# Side-chain replacements in a minibinder against a SnoaL-like domain-containing protein

The target was a SnoaL-like domain-containing protein.

Target sequence: MTATLAPDAPELSSPDAQIVRDFLDASMKPDPEKAATYMSDDVVITFTDGAKYDHPSGTTAFNAARYKWVKKKFGQFDVAPGKTETVVYSVGTLYGEWPDGTPFDGNRYVDRFVIRNGKIVKMDVWNESAERILIRQGTRA

Starting binder sequence: FDYFKELVDILDYMYRNAHKAEDPVAFYEEQLMRVENLLEYLRENPDDLPEAAREEMEIMILRAIEMIQDKLEELAQ

In silico complex, binder last:
Amino acid sequence: MTATLAPDAPELSSPDAQIVRDFLDASMKPDPEKAATYMSDDVVITFTDGAKYDHPSGTTAFNAARYKWVKKKFGQFDVAPGKTETVVYSVGTLYGEWPDGTPFDGNRYVDRFVIRNGKIVKMDVWNESAERILIRQGTRA
Amino acid sequence: FDYFKELVDILDYMYRNAHKAEDPVAFYEEQLMRVENLLEYLRENPDDLPEAAREEMEIMILRAIEMIQDKLEELAQ
């Protein structure tokens, strides 16, 4: 498993990528109130099962059902600037402990962020954790 | 078959290359077709994943389709 991106990696040089990195760092602590400061008041966060949240605290509850704890190793950031909005993708892996305390790493993720006026207005989450849970434990069989 | 890998490969290709596309509409239409084909394959092969994992995978694929459709709508304006 590769190490997470260094703070000075070229992929993180843009201000919008730095906003996303800082948001993800706060989310991983977890510090959902700090994480919310990077998001607009009307943000839409959509998780793997289609559930939508308007604040990072709701995503903490989603994750508590799947993991004892979870964090990200950043593998790649891509920035796609637009006229009024910028899209930032963060791709990497998840690591942590399943609810029974068994460690895991290497679960792949893609996070997509839409940024307008220096705030995250949309976040979309894809990952393979449901497949990994069902293969390992049968928790949703 | 590794549905998540196929989905991520499509998304990765898309966001790495969309800003370089000579014809952005044609580019996103191609990516939409690729994701729609993945959805069809998942639906045609219901035993590939346990039901709960298949349901979440289908939702994730449909969300990717919606995202690309939203981008195409934006480009049409």
């Amino acid at each position: 498993m590769t190490a997470t991106l260094a703070p000075d990696a070229p992929e993180l040089s843009s201000p919008d990528a730095q906003i996303v990195r800082d948001f993800l760092d706060a989310s991983m602590k977890p510090d959902p109130e700090k994480a919310a400061t990077y998001m607009s008041d009307d943000v839409v966060i959509t998780f793997t099962d289609g559930a939508k949240y308007d604040h990072p605290s709701g995503t903490t509850a989603f994750n508590a059902a799947r993991y004892k704890w979870v964090k990200k190793k950043f593998g790649q950031f891509d920035v796609a600037p637009g006229k009024t909005e910028t899209v930032v993708y963060s791709v990497g892996t998840l690591y942590g402990e399943w609810p029974d305390g068994t460690p895991f790493d290497g679960n792949r993720y893609v996070d997509r962020f839409v940024i307008r006026n220096g705030k995250i207005v949309k976040m979309d989450v894809w990952n393979e954790s449901a497949e990994r849970i069902l293969i390992r434990q049968g928790t949703r069989a | 078959f590794d549905y998540f890998k196929e989905l991520v490969d499509i998304l990765d290709y898309m966001y790495r290359n969309a800003h370089k596309a000579e014809d952005p509409v044609a580019f996103y239409e191609e990516q939409l077709m690729r994701v729609e084909n993945l959805l069809e394959y998942l639906r045609e092969n219901p035993d590939d994943l346990p039901e709960a994992a298949r349901e979440e995978m289908e939702i994730m694929i449909l969300r990717a389709i919606e995202m690309i459709q939203d981008k195409l709508e934006e480009l049409a304006q």

All structures and effects described here come from computational prediction rather than measurement, and may not reflect real binding.

## M60S

The predictions placed M60S far below the starting design, which remained the template (the best design so far). In binder helix 3, M60 had packed against target T48, W126 and N127 and made a backbone hydrogen bond with W126. With serine, the binder could not be positioned reliably. Loss of the long nonpolar side chain may have left this patch poorly filled in the starting sequence.

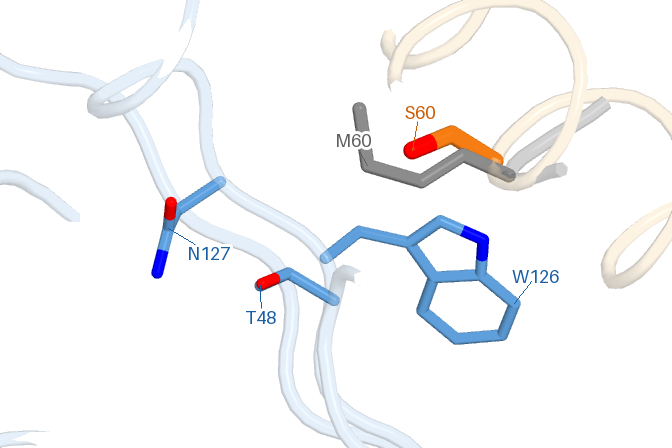
M60S near target T48, W126 and N127, with the old side chain in gray, the new one in orange and target residues in blue. Throughout, dashed lines are the polar contacts of just the one model drawn; the text counts only contacts that most of the models share.

## Y15F/E56Q/I59L

Y15F/E56Q/I59L was predicted to impair binding and was not retained. The binder shifted, and position 15 in helix 1 moved from target D78, Y89 and V91 to target T60, A61 and A64. In helix 3, E56 had hydrogen-bonded to target T48 and formed a salt bridge with target R66, whereas Q56 bonded to target Q137. Position 59 left target D49 and only grazed target P99 and D100. No single replacement could be held responsible.

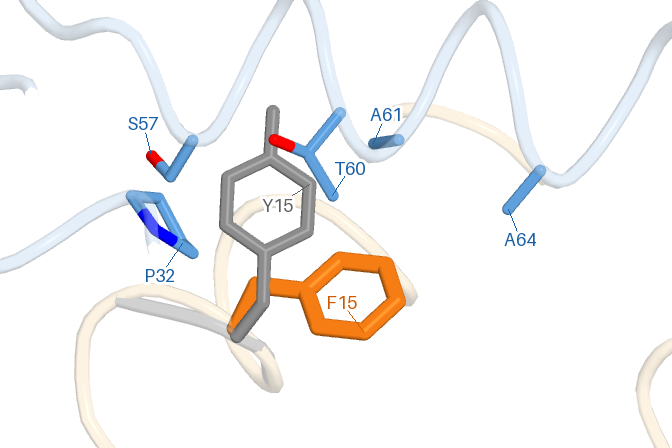
Y15F near target S57, T60, A61 and A64, with the old binder superposed on the new pose.

## R16Q/L49Y/R63K

The binder bearing R16Q/L49Y/R63K was expected to bind about as well as the template, which was kept. Its pose, however, differed. Position 16 in helix 1 exchanged a hydrogen bond to target Q76 for contacts with target H55 and S57, and loop position 49 lost its packing on target E131. In helix 3, R63 had hydrogen-bonded to the backbone of target T46, F47 and V125, while K63 bonded to that of target A64. Lysine cannot readily span several acceptors as arginine does, although its part in the move was not isolated.

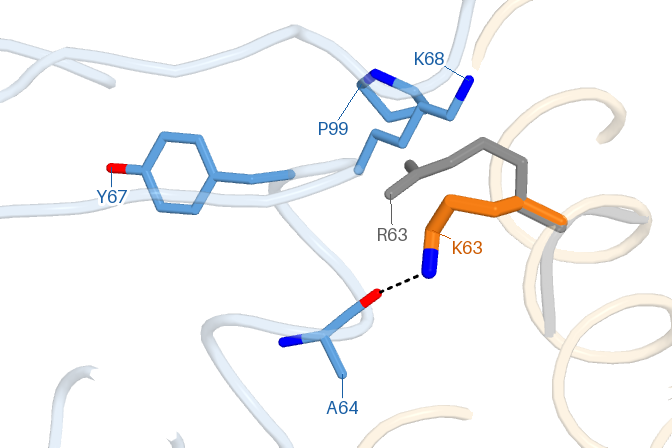
R63K near target A64, Y67, K68 and P99, with the old binder superposed on the new pose.

## M67D

The predicted effect of M67D on affinity was strongly detrimental, and the replacement was discarded. M67 in helix 3 had lain against target R112 and W126. Aspartate formed a salt bridge with R112 but no longer touched the tryptophan. The ion pair apparently did not compensate for lost nonpolar packing and the cost of desolvating a carboxylate.

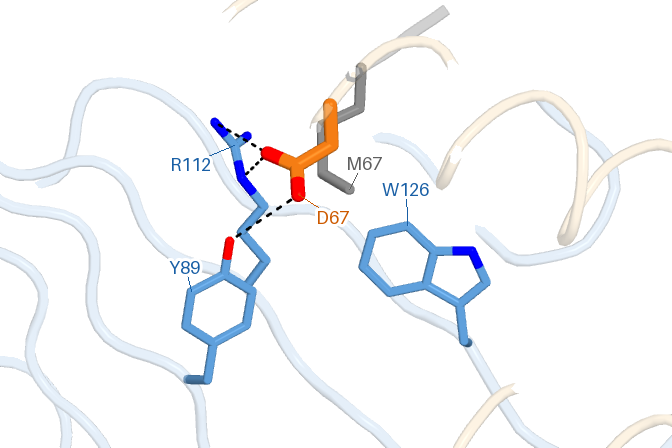
M67D near target Y89, R112 and W126.

## R16K

The computed ranking put R16K roughly level with the template, which stayed unchanged. Lysine preserved the positive charge in helix 1, but the hydrogen bond to target Q76 dwindled to a marginal contact. That bond therefore seemed to contribute little in this background.

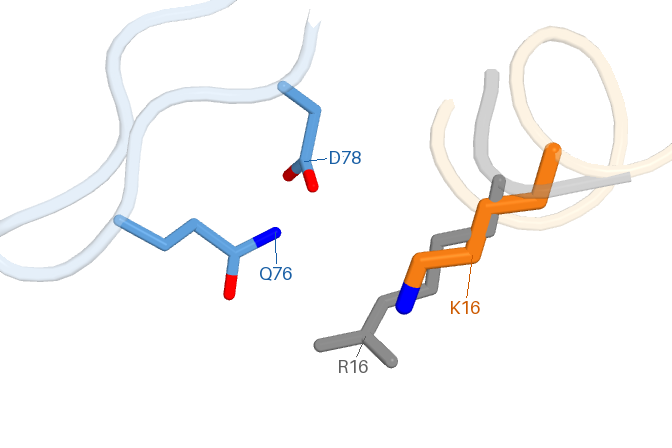
R16K near target Q76 and D78.

## R63F

R63F was predicted to weaken binding and was set aside. Besides its bonds to the target backbone, R63 had packed against target T46 and W126. Phenylalanine has no side-chain hydrogen-bond donor, and it rested on target K68 in a different pose. Both mutants lacking R63 had thus relocated, suggesting that the arginine helped fix the binder's position.

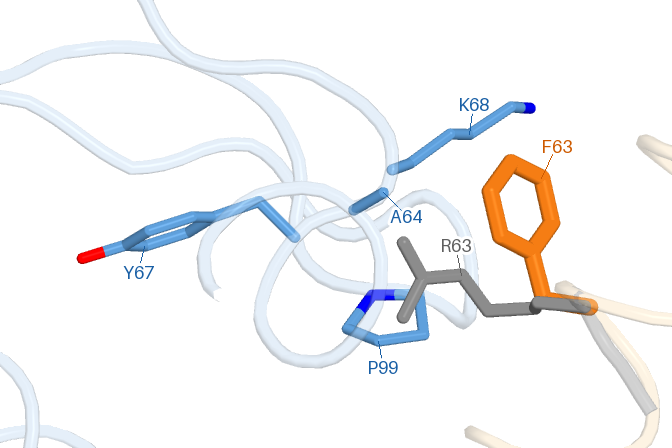
R63F near target A64, Y67, K68 and P99, with the old binder superposed on the new pose.

## A52E

The binder carrying A52E was modelled as binding less well than the template and was not kept. A52 in helix 3 had only brushed target L134, and the glutamate found no stable partner. The pose shifted, separating binder R16 from its hydrogen bond to target Q76 and removing the packing of binder E56 on target D49 and binder R63 on target W126. Repulsion from binder E56, one helical turn away, was a possible cause, but the contacts did not establish it.

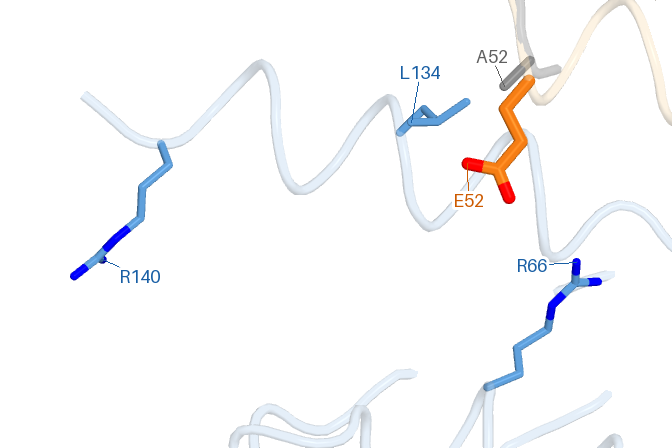
A52E near target R66, L134 and R140.

## K5R

Essentially no effect on affinity was expected from K5R, and the template was retained. K5 in helix 1 had made minimal contact with target R108. Arginine placed a like charge near that residue without adding a favorable interaction.

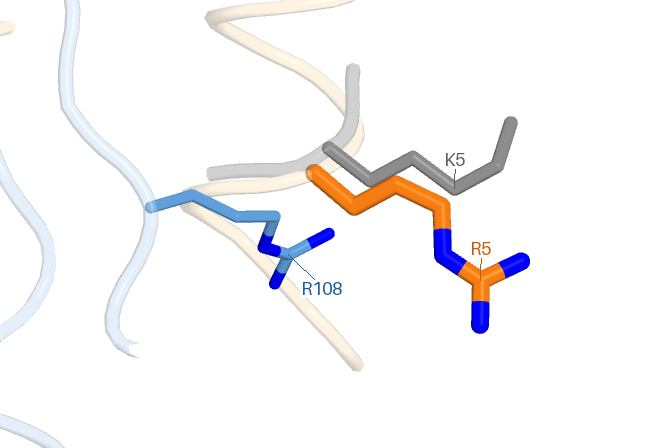
K5R near target R108.

## F4V

The predictions placed F4V about level with the template, so it was not adopted. F4 in helix 1 had packed against target R108, W126, N127 and E128. The smaller valine made no consistent contact, and the binder took a different pose. The similar ranking therefore did not show that the ring was dispensable at the original site.

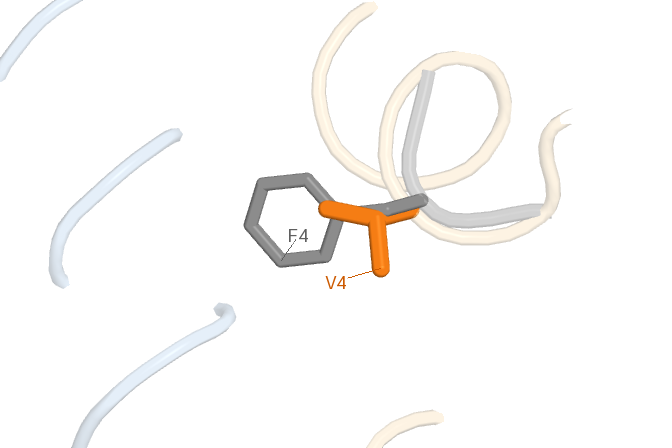
F4V with the old binder superposed on the new pose, and no target residue close enough to be drawn.

## M60I

M60I was predicted to impair binding severely and was rejected. Isoleucine lay against target A65 and P99 instead of target T48, W126 and N127. Binder A53 also lost target E131, and binder E56 lost target T48. As serine had also fared poorly, the starting sequence appeared to rely on methionine's reach and flexibility, which a β-branched hydrophobic residue did not supply.

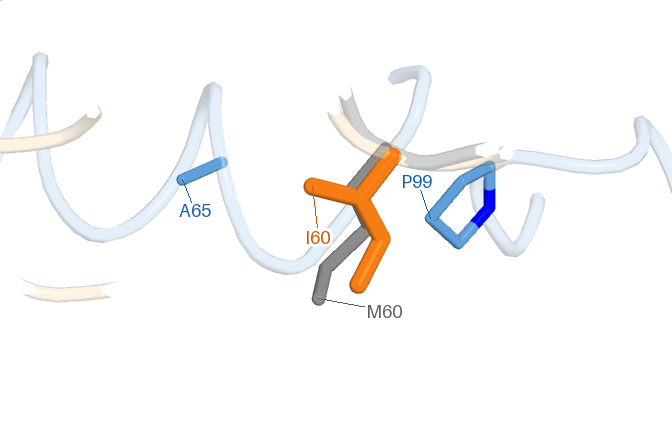
M60I near target A65 and P99, with the old binder superposed on the new pose.

## Y15R/L49F/A64E

The binder bearing Y15R/L49F/A64E was expected to bind far worse than the template and was dropped. No dependable pose emerged. The replacements removed the ring that packed on target D78, Y89 and V91, enlarged the loop residue at target E131, and put a charge in helix 3 where alanine had grazed target W126. Either new charge might have been costly beside an aromatic surface, but their effects could not be separated.

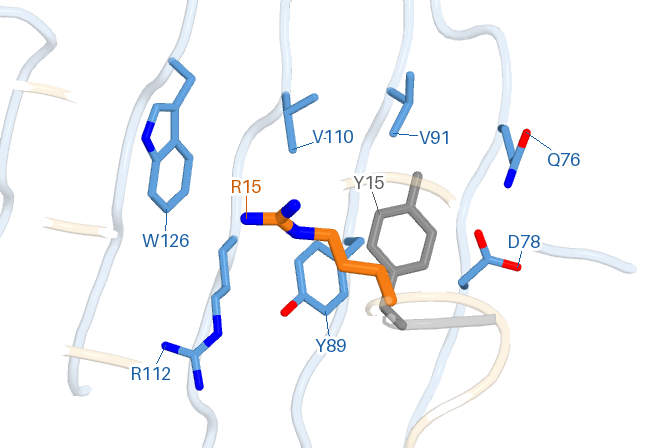
Y15R near target D78, Y89, V91 and W126, with the mutant superposed on the earlier design's pose.

## Y15F

The predicted effect of Y15F alone was beneficial, and this mutant became the template. F15 kept the packing on target Y89, although the tyrosine's contacts with target D78 and V91 were absent. The gain thus did not come from additional contacts at this position. Y15 had shown no hydrogen bond to the target, so removing its hydroxyl may have avoided burying an unsatisfied polar group.

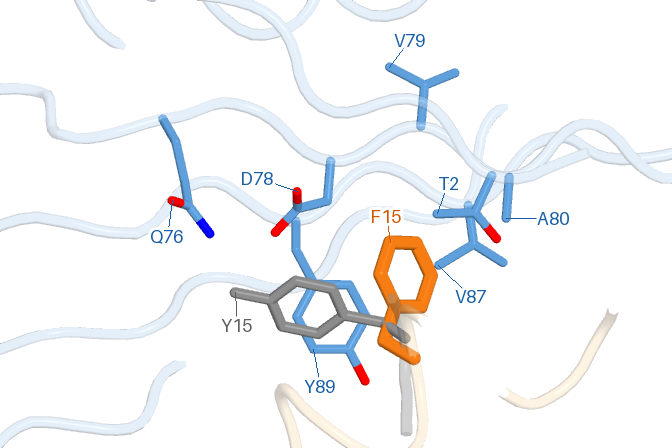
Y15F near target Q76, D78, V87 and Y89.

## A52E/E56Q/M60S

The computed ranking put A52E/E56Q/M60S above the Y15F template, and all three replacements were carried forward. E52 packed against target L134. Q56 gave up the salt bridge with target R66 and the contact with target D49, but bonded to the backbone of target T48 and packed on target A130 and E131. S60 retained only the backbone hydrogen bond with target W126.

Elsewhere, binder L11 gained packing on target V110 and binder M57 a backbone hydrogen bond with target E131, while binder L49 and P50 lost their contacts with target E131 and L134.

A52E and M60S had each been unfavorable alone in the starting sequence, so their effects depended on context. Neutralizing position 56 may have eased repulsion from target D49 and binder E52, and a small residue at 60 may then have let helix 3 settle differently. None could be credited individually.

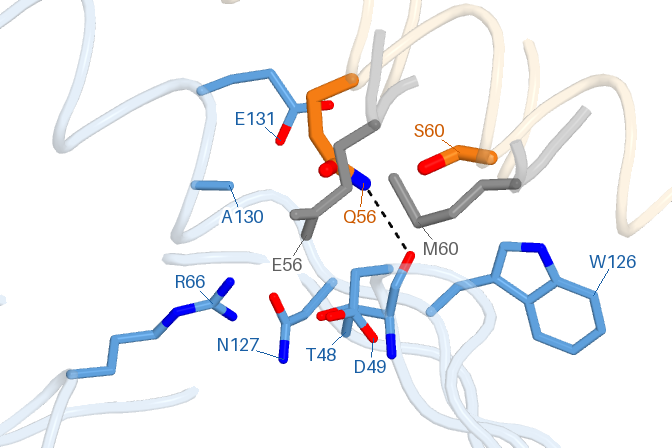
E56Q and M60S near target T48, D49, R66, W126, A130 and E131.

## F15Y

F15Y was predicted to impair binding greatly, and phenylalanine was kept. In the template, F15 packed on target Y89 and V110, whereas tyrosine lay against target S57, T60 and A61 in another pose. This reversion indicated that the preference for a ring without a hydroxyl persisted after helix 3 had been altered.

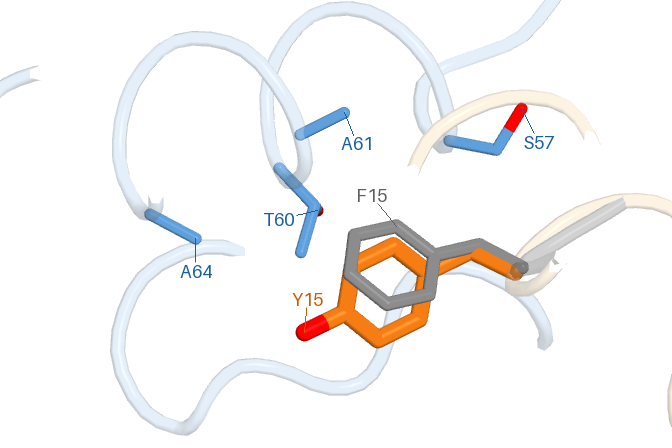
F15Y near target S57, T60, A61 and A64, with the old binder superposed on the new pose.

## F4Y

The binder carrying F4Y was modelled as binding less well than the template and was not retained. In a changed pose, Y4 hydrogen-bonded to the backbone of target F62 and packed on target F62 and A65. The original site around target R108 and W126 may have accommodated the added hydroxyl poorly. As with valine, the binder moved once phenylalanine was replaced.

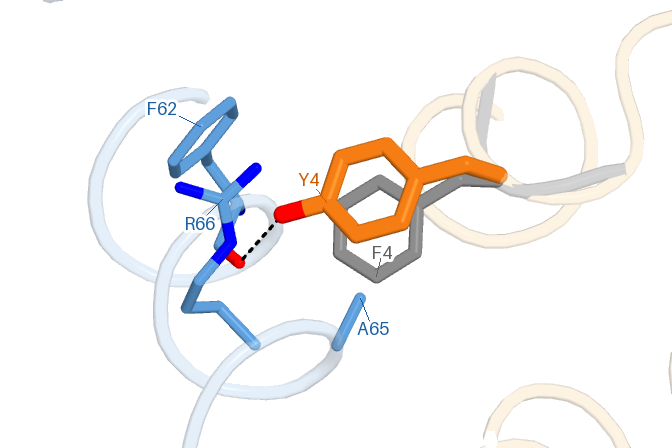
F4Y near target F62, A65 and R66, with the old binder superposed on the new pose.

## D12A

The expected effect of D12A on affinity was beneficial, and the mutant became the new template. D12 in helix 1 had sat near the like charge of target D78, and no longer made its original hydrogen bond to target Q76. Alanine removed that charge and made a backbone hydrogen bond with Q76. Binder K5 and V8 gained packing on target R108, and binder R16 on Q76, although binder L11 lost target W126. Relief of repulsion, perhaps aided by alanine's helix propensity, probably let helix 1 sit more favorably.

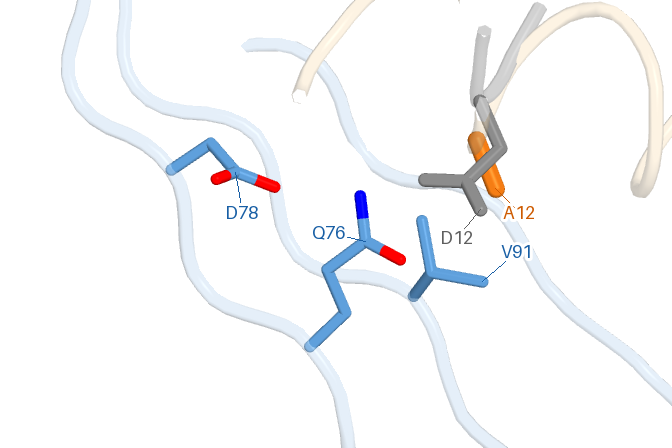
D12A near target Q76, D78 and V91.

## F4K/A12E/M67N

The predictions placed F4K/A12E/M67N below the template, and it was discarded. In a different pose, K4 formed a salt bridge with target D49 but also approached the positive target R66. E12 left target Q76 for target Y53, S57 and G58, near the negative target D54. N67 had no lasting contact in place of methionine's packing on target R112 and W126. The mutant removed two nonpolar contacts with W126 and restored an acid at position 12, any of which could have contributed.

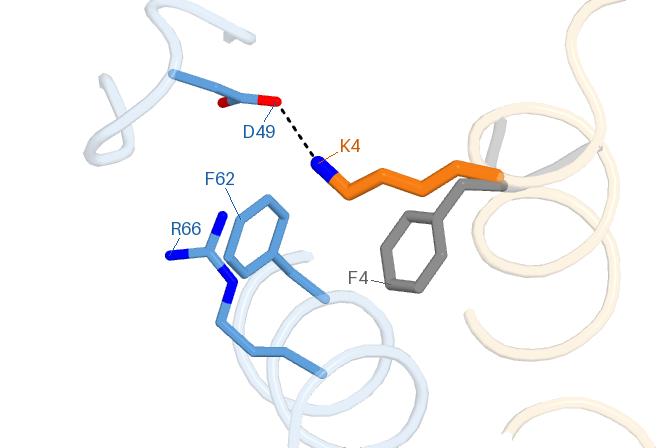
F4K near target D49, F62 and R66, with the old binder superposed on the new pose.

## M57F

M57F was predicted to weaken binding and was not adopted. F57 in helix 3 kept the backbone hydrogen bond with target E131 and added packing against it, but binder Q56 lost its bond to the backbone of target T48. The rigid ring may have displaced its neighbor, trading a well-placed hydrogen bond for a less useful contact.

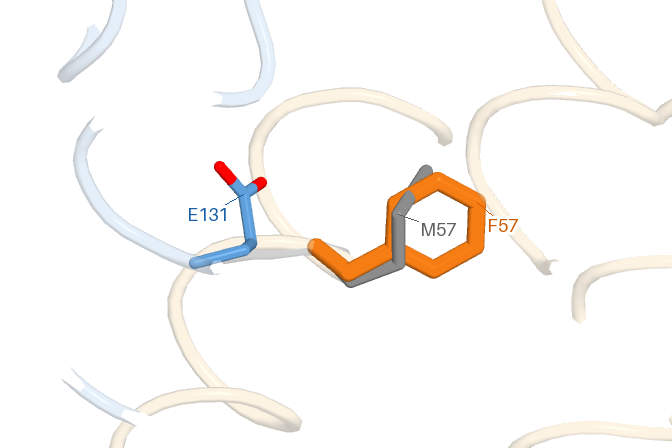
M57F near target E131.

## Final design

The best design carried D12A/Y15F/A52E/E56Q/M60S. It was predicted to bind far better than the starting design, with a confidently modelled interface.

Final binder sequence: FDYFKELVDILAYMFRNAHKAEDPVAFYEEQLMRVENLLEYLRENPDDLPEEAREQMEISILRAIEMIQDKLEELAQ

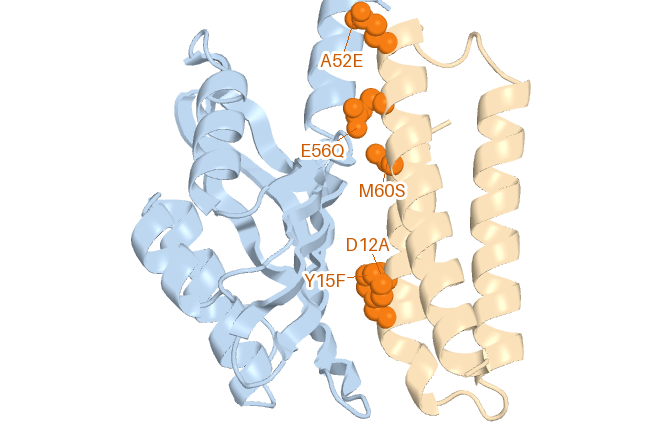
The final complex, with the target in pale blue, the binder in pale orange and side chains that differ from the start as orange spheres.

## What the predictions favored against this target

In binder helix 1, the predictions favored nonpolar side chains against the target's strands: F4 at target R108 and W126, V8 at target R108 and V110, and F15 at target D78, Y89, V91 and V110. Tyrosine was inferior to phenylalanine at both 4 and 15. Near target D78, a small neutral residue was preferred to an acid at position 12, while binder R16 formed a salt bridge with D78 in the final model.

In helix 3, they favored R63 for bonding to the backbone of target T46, F47 and V125, and the nonpolar M67 against target R112 and W126. E52 at target L134, Q56 at target T48 and S60 at target W126 were favored as a set, in the presence of F15.

The predictions argued against aspartate at 67, phenylalanine at 57 or 63, isoleucine at 60, and introducing A52E or M60S alone. A new salt bridge or extra packing did not ensure better predicted binding when it displaced an existing nonpolar contact or a bond to the target backbone.